Biochemist: The target is a DUF4116 domain-containing protein from an unclassified Variovorax: MNAALQTNAAYYARLLATVQHNGFLLRTINRREWTEELMLAAVRSEGRALQLIPDPSQAVIRAAVEQDGDALRYVVEQTDEICAVACRQWLSALHHIADDDMRERVIEELIEEGVLSNHPFNEAANAPAYAG

The starting minibinder is: MLSEYEKKREEAGKEFQRKFARFFLKLHEEIKREGKIDPDKVTEEQLKEFYEEFLEREGVDEESLKLVEDYAFEVFKKIFKKILIR

Predicted structure:
Amino acid sequence: MNAALQTNAAYYARLLATVQHNGFLLRTINRREWTEELMLAAVRSEGRALQLIPDPSQAVIRAAVEQDGDALRYVVEQTDEICAVACRQWLSALHHIADDDMRERVIEELIEEGVLSNHPFNEAANAPAYAG
Amino acid sequence: MLSEYEKKREEAGKEFQRKFARFFLKLHEEIKREGKIDPDKVTEEQLKEFYEEFLEREGVDEESLKLVEDYAFEVFKKIFKKILIR
């Protein structure tokens, strides 16, 4: 590999390391250099860095909410899947779901998965009986 | 294999979880709008007041409540913390 290619690879590795250290540092990098890999690295470091990315891919959105469910607040085109991913990471993300019908569907999914509570209601077969 | 009682209790428990989630989402909006309550500093006595308000506002079925009343408030507190506190 010639020296120019090694220099470019080293430069790119430094960009990755920068956003891996602090995803918000994506804003310091020229947008022409924002590859899918770089944006993924940024949101995997800090999910809220999603707010810096215009028109993000579904993969970037998913990675962001997997890192921090609160990043759902920056998702313009919400889907049942992305909302559920966000809420599994942090249940409070439910209040960021804009569509009421979608929120209800996500609540149902989370209940069936035991995410809302693994309290005795979800373990009713093992709960002790109490006199009323 | 769940008995008929256990099936009714499980169904009631899921229904209360739905109602708790809806109530807390409404409460979150009210807290943000009015700005008078810090969820991180809510006492158990205040949680009991929220629980009593929940029972009034959501039109809770008394038969379903009896099935889960031994645990309902504890689950109410747990879900409050998961939705309103990080």

Structural biologist: All structures and binding effects here come from computation, not measurement.

Biochemist: The first design puts leucine in place of the binder's Gln17, threonine for Val68, glutamate for Tyr71 and leucine for Ile83. On the target, Gln17 touches Ile111 and Leu116, Tyr71 touches Pro120, Ile83 meets Leu91 and Ser92, and Val68 has no partner. Is a better or a worse binder predicted?

Structural biologist: Far worse, by prediction. No reliable binding position emerges, so no single mutation can be blamed.

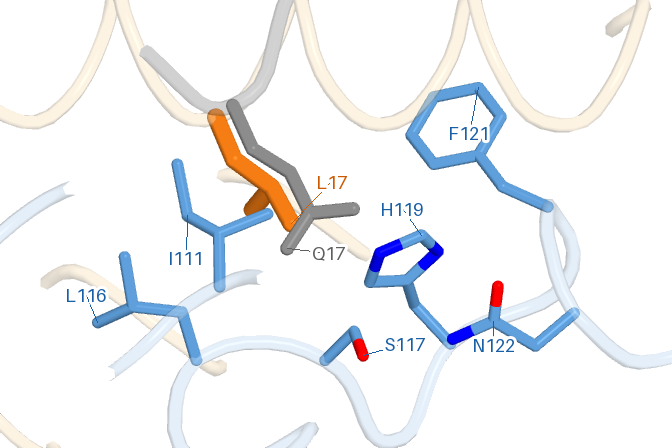
Leucine in place of Gln17 near target Ile111 and Leu116, with the old side chain gray, the new orange and target residues blue. Here and below, any dashes link polar atoms that lie close in one sampled model; the text goes by what most predictions agree on, which may be fewer bonds.

Biochemist: Would methionine in place of Arg9, arginine for Val68, lysine for Ile83 and isoleucine for Arg86 improve the binder? Arg9 grazes target Ala124, while Arg86 pairs with target Asp68 and rests on Trp90.

Structural biologist: Probably not; the prediction is far worse, with no dependable placement. Losing a salt bridge and putting charge beside target Leu91 may both hurt.

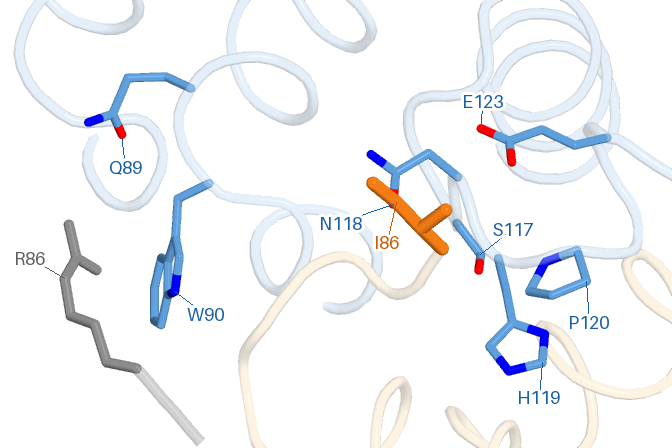
Isoleucine in place of Arg86, overlaid on the parent's pose near target Trp90.

Biochemist: How does leucine in place of Gln17 fare with just aspartate for Glu34, which has no steady contact?

Structural biologist: Worse, in the prediction. Leu17 keeps target Ile111 and Leu116 and adds Phe121, while Asp34 touches nothing. The contacts don't explain the decline.

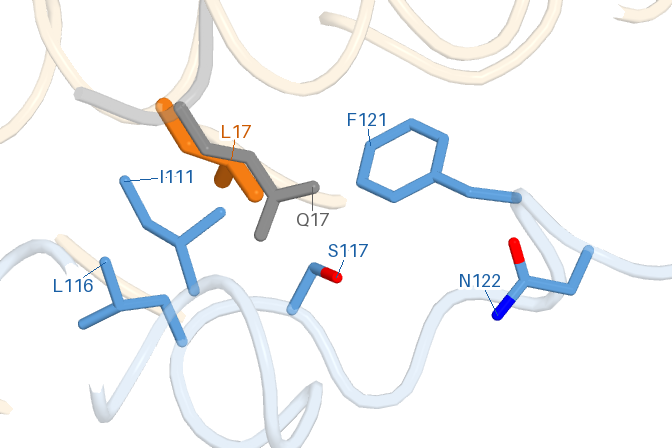
Leucine in place of Gln17, with target Ile111, Leu116 and Phe121.

Biochemist: Is predicted binding gained or reduced with isoleucine in place of Leu25, glutamate for Lys82, and glutamine for both Ile83 and Arg86? Leu25 touches target Leu94 and His95; Lys82 lies on Leu91 and hydrogen-bonds to the Val115 and Leu116 backbone.

Structural biologist: Predicted binding is greatly reduced, and the pose is uncertain. Glutamate cannot donate lysine's hydrogen bonds, which may contribute.

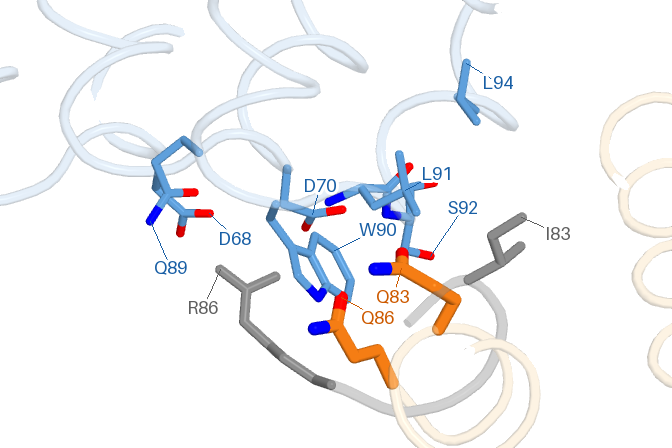
Glutamine in place of Ile83 and Arg86, overlaid on the parent's pose near target Trp90 and Leu91.

Biochemist: Next come glycine in place of Lys14, methionine for Phe16, threonine for His28 and valine for Ile79. Lys14 meets target Ile111 and Glu112, His28 touches His95, Ile79 brushes Leu116, and Phe16 has no partner. Is this design predicted to bind worse?

Structural biologist: Yes, far worse is expected, without a convincing pose. Glycine removes a salt bridge and may loosen the first helix.

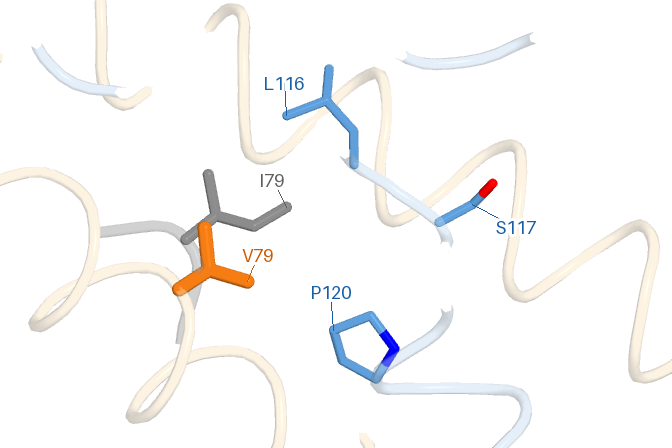
Valine in place of Ile79, near target Leu116.

Biochemist: How would you assess leucine in place of Glu10, glutamate for His28 and aspartate for Val75? Glu10 and Val75 only graze target Phe121 and Ser117, respectively.

Structural biologist: A better binder, by prediction, and the new parent. The pose shifts: Leu10 packs against target Phe121, Glu28 hydrogen-bonds to Ser92 and His95, and Asp75 to Ser117. The binder's Lys78 also engages the target's 115–117 loop. Each new side chain seems to suit its partner, though the credit is shared.

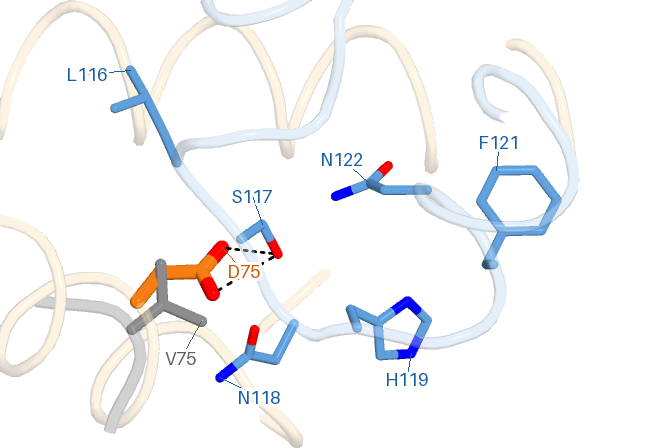
Aspartate in place of Val75, beside target Ser117.

Biochemist: Would glutamine in place of Leu25, tryptophan for Ile83, and tyrosine for both Ile79 and Arg86 help? Ile79 now packs on target Leu116, and Ile83 on Leu91.

Structural biologist: Probably not; it looks far worse in the model, with no trustworthy pose. The large rings may crowd those leucines.

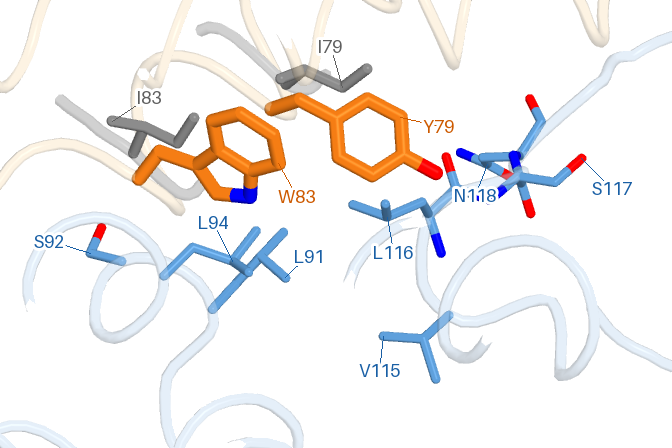
Tryptophan in place of Ile83 and tyrosine for Ile79, near target Leu91 and Leu116.

Biochemist: How does glutamate in place of Leu2 fare, with lysine for Tyr71 and leucine for Arg86? In this parent, Leu2 touches target Phe121 and Tyr71 touches His119.

Structural biologist: It is predicted to fare worse. Glu2 and Leu86 lose contact, while Lys71 reaches target Pro120 and Phe121. The binder shifts, and its Asp75 and Lys78 lose some hold on the loop, which may outweigh the new contacts.

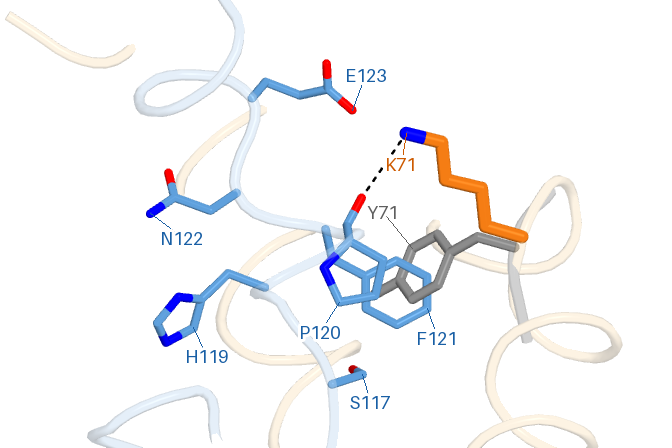
Lysine in place of Tyr71, with target Pro120 and Phe121.

Biochemist: Is computed binding gained or reduced with lysine in place of Leu55 and arginine for Lys81? Neither original residue has a steady contact.

Structural biologist: Gained, computationally, so both carry forward. Neither new residue holds the target, but the binder's Arg9 now packs on target Phe121, and Ile83 on Ser92. Any benefit seems indirect.

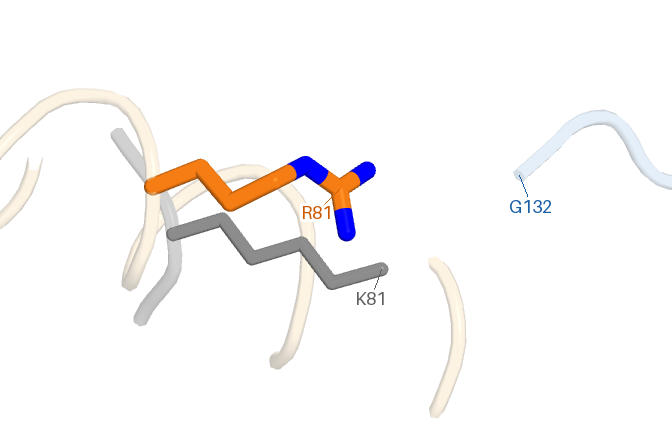
Arginine in place of Lys81, with target Gly132.

Biochemist: Now take leucine in place of Gln17, valine for both Ala21 and Lys78, and glutamate for Lys26. Ala21 and Lys26 have no partners; Lys78 makes hydrogen bonds along target residues 115–118. Is this one expected to bind worse?

Structural biologist: No, better by prediction, and it becomes the parent. In a shifted pose, Leu17 contacts target Ile111, Leu116 and Phe121; Val21 grazes Leu94, Ile107 and Leu116; Val78 touches only Asn118; and Glu26 stays free. Hydrophobic packing may offset the lost bonds, but Leu17 also appears in unsuccessful designs, so context probably matters.

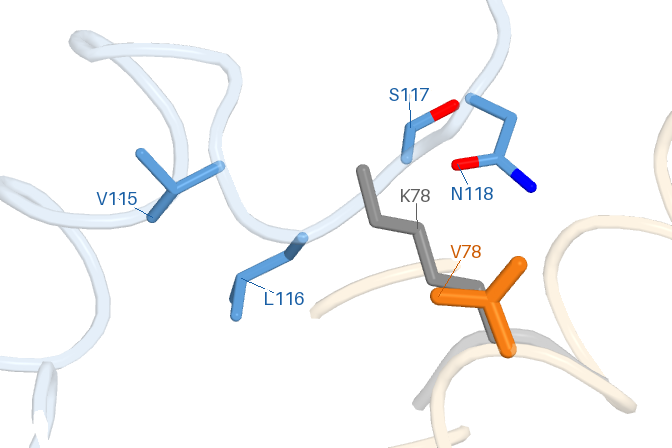
Valine in place of Lys78, beside target Leu116 and Asn118.

Biochemist: Better or worse with arginine in place of the noncontacting Glu34 and leucine for Asp75, which bonds to target Ser117?

Structural biologist: A worse binder is predicted. Leu75 packs on target Ser117 and Phe121 but cannot accept a hydrogen bond. That is the likelier cause, since Arg34 touches nothing.

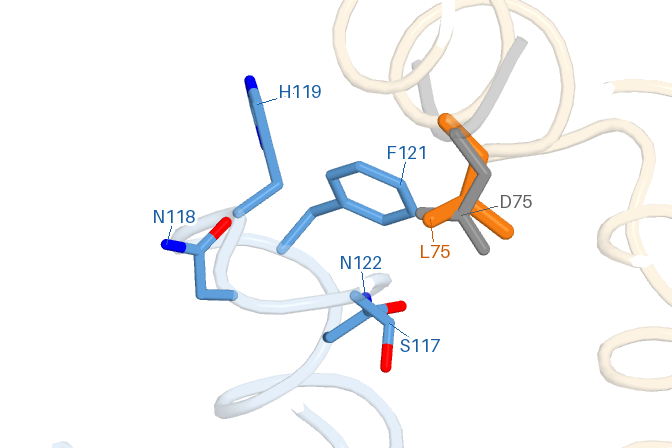
Leucine in place of Asp75, with target Ser117 and Phe121.

Biochemist: Would phenylalanine in place of Val21, asparagine for Asp70 and tyrosine for Lys82 improve it? Val21 makes light contacts and Asp70 none; Lys82 holds target Leu91, Leu116 and the Val115 backbone.

Structural biologist: Probably not; as modelled, it looks far worse. Phe21 packs into the target's leucine-rich patch, Tyr82 moves to Trp90, Ser92 and Tyr130, and Asn70 stays free. The binder's Leu17 loses target Leu116, and Leu25 loses Leu94 and His95, suggesting that the rings displace the helix.

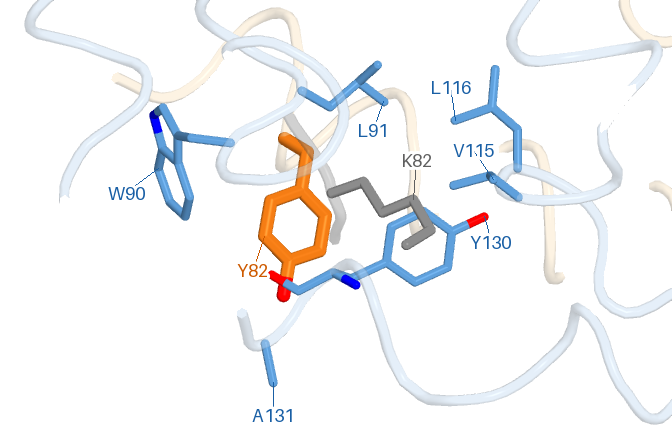
Tyrosine in place of Lys82, with target Trp90, Leu91 and Tyr130.

Biochemist: How does phenylalanine in place of Glu6 fare, with glycine for Arg81? Glu6 brushes target Asn126 and Ala127, and Arg81 brushes Asn118.

Structural biologist: About equally in the prediction, so the parent stays. Phe6 packs on target residues 121–123 and Asn126, while Gly81 loses contact. Those additions may matter little, or glycine's cost to the helix may cancel them.

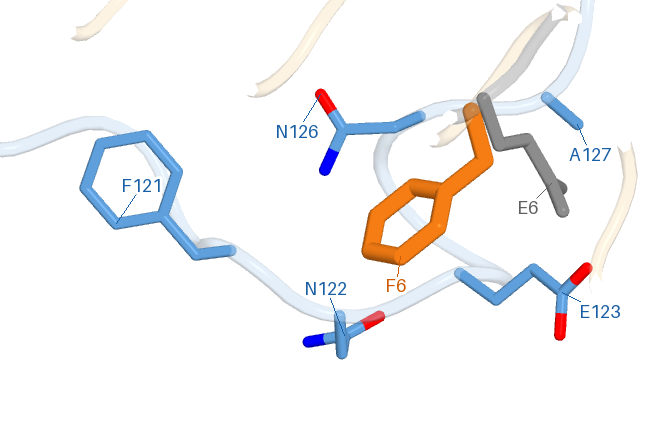
Phenylalanine in place of Glu6, with target Phe121 and Asn126.

Biochemist: Is predicted binding gained or reduced with isoleucine in place of Leu10, alanine for both Leu17 and Arg18, and serine for Arg22? The leucines share target Phe121; the arginines pair with Glu108 and Glu104, respectively.

Structural biologist: Reduced, as modelled. Ile10 keeps target Phe121, but Ala17 retains only Ile111, and both salt bridges disappear. The shorter side chains probably leave this helix underengaged.

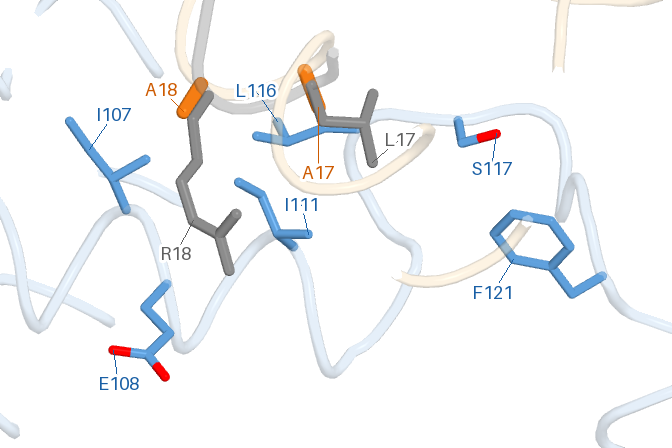
Alanine in place of Leu17 and Arg18, with target Glu108, Ile111 and Leu116.

Biochemist: Is the design predicted to bind worse with aspartate in place of Arg9, arginine for Lys14, alanine for Glu28 and leucine for Arg86? Arg9 grazes target His119 and Ala127, Lys14 pairs with Glu112, Glu28 bonds to Ser92 and His95, and Arg86 rests on Trp90.

Structural biologist: Yes, worse is expected. Arg14 touches target Glu112 without a salt bridge, Ala28 and Leu86 keep only faint contacts, and Asp9 has none. Lost polar bonds and a shifted pose plausibly contribute.

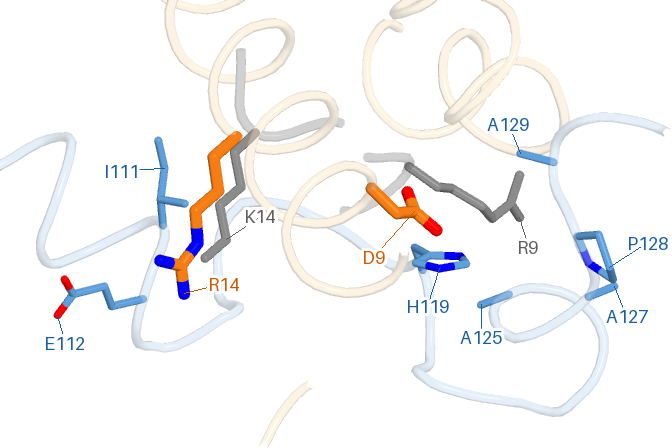
Arginine in place of Lys14 and aspartate for Arg9, with target Glu112 and His119.

Biochemist: Better or worse with alanine in place of Leu17, glutamate for Ile79 and glutamine for Arg86? Both Leu17 and Ile79 cover target Leu116.

Structural biologist: Far worse, by prediction. Gln86 hydrogen-bonds to target Trp90 and Ser92, but Ala17 leaves Leu116 and Glu79 hardly reaches it. The binder's Lys82 also loses its hold. Trading hydrophobic cover for charge there seems costly.

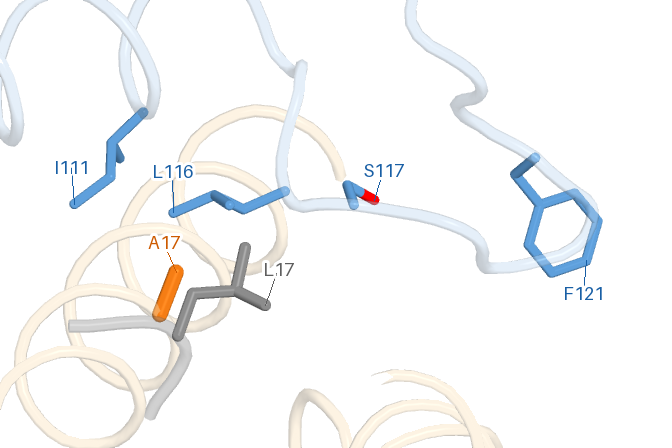
Alanine in place of Leu17, with target Ile111 and Leu116.

Biochemist: Would serine in place of Glu6, asparagine for Glu74, and leucine for both Asp75 and Lys82 help? Glu6 makes faint contacts and Glu74 none, while Asp75 and Lys82 bond to the target's loop.

Structural biologist: Probably not; the prediction is far worse. Ser6 and Asn74 touch nothing, Leu75 moves to target Pro120, and Leu82 keeps only Leu116. Packing apparently cannot replace those hydrogen bonds.

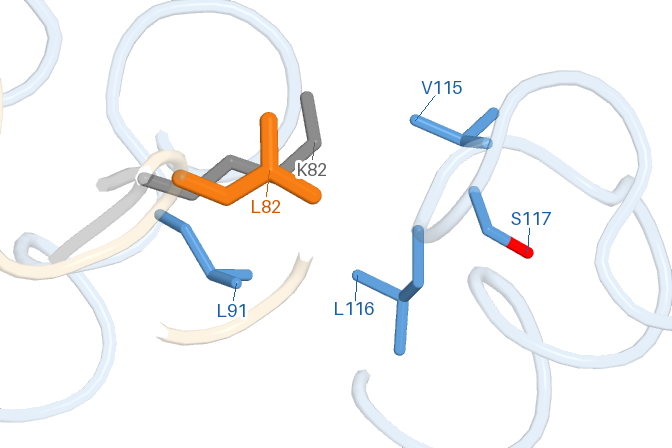
Leucine in place of Lys82, with target Leu91, Val115 and Leu116.

Biochemist: Which design is best overall, and what does this target want?

Structural biologist: The one carrying Leu10, Leu17, Val21, Glu26, Glu28, Lys55, Asp75, Val78 and Arg81 has a confident modelled interface and is predicted to bind far better than the start: MLSEYEKKRLEAGKEFLRKFVRFFLELEEEIKREGKIDPDKVTEEQLKEFYEEFKEREGVDEESLKLVEDYAFEDFKVIFRKILIR

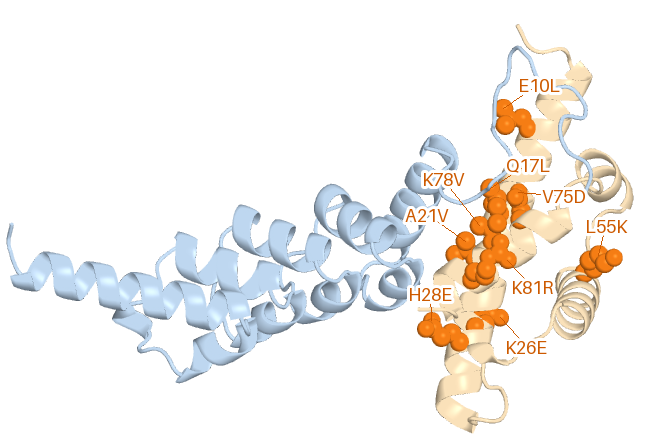
The final complex, target pale blue and binder pale orange, with mutated side chains as orange spheres.

Structural biologist: The predictions favor aliphatic side chains at binder positions 10, 17, 25, 79 and 83, covering the target's Leu91, Leu94, Ile111, Leu116 and Phe121. On the first helix, they favor keeping Lys14, Arg18 and Arg22 opposite target Glu112, Glu108 and Glu104.

They also favor hydrogen-bond acceptors at binder position 28, for target Ser92 and His95, and at 75, for Ser117. Lys82 supplies a donor to the target's Val115 backbone, and Arg86 lies against Trp90.

They disfavor large rings at binder positions 21, 79, 82 and 83, alanine at 17, acids at 79 or 82, and leucine at 75. Every design combines mutations, so these preferences remain inferences.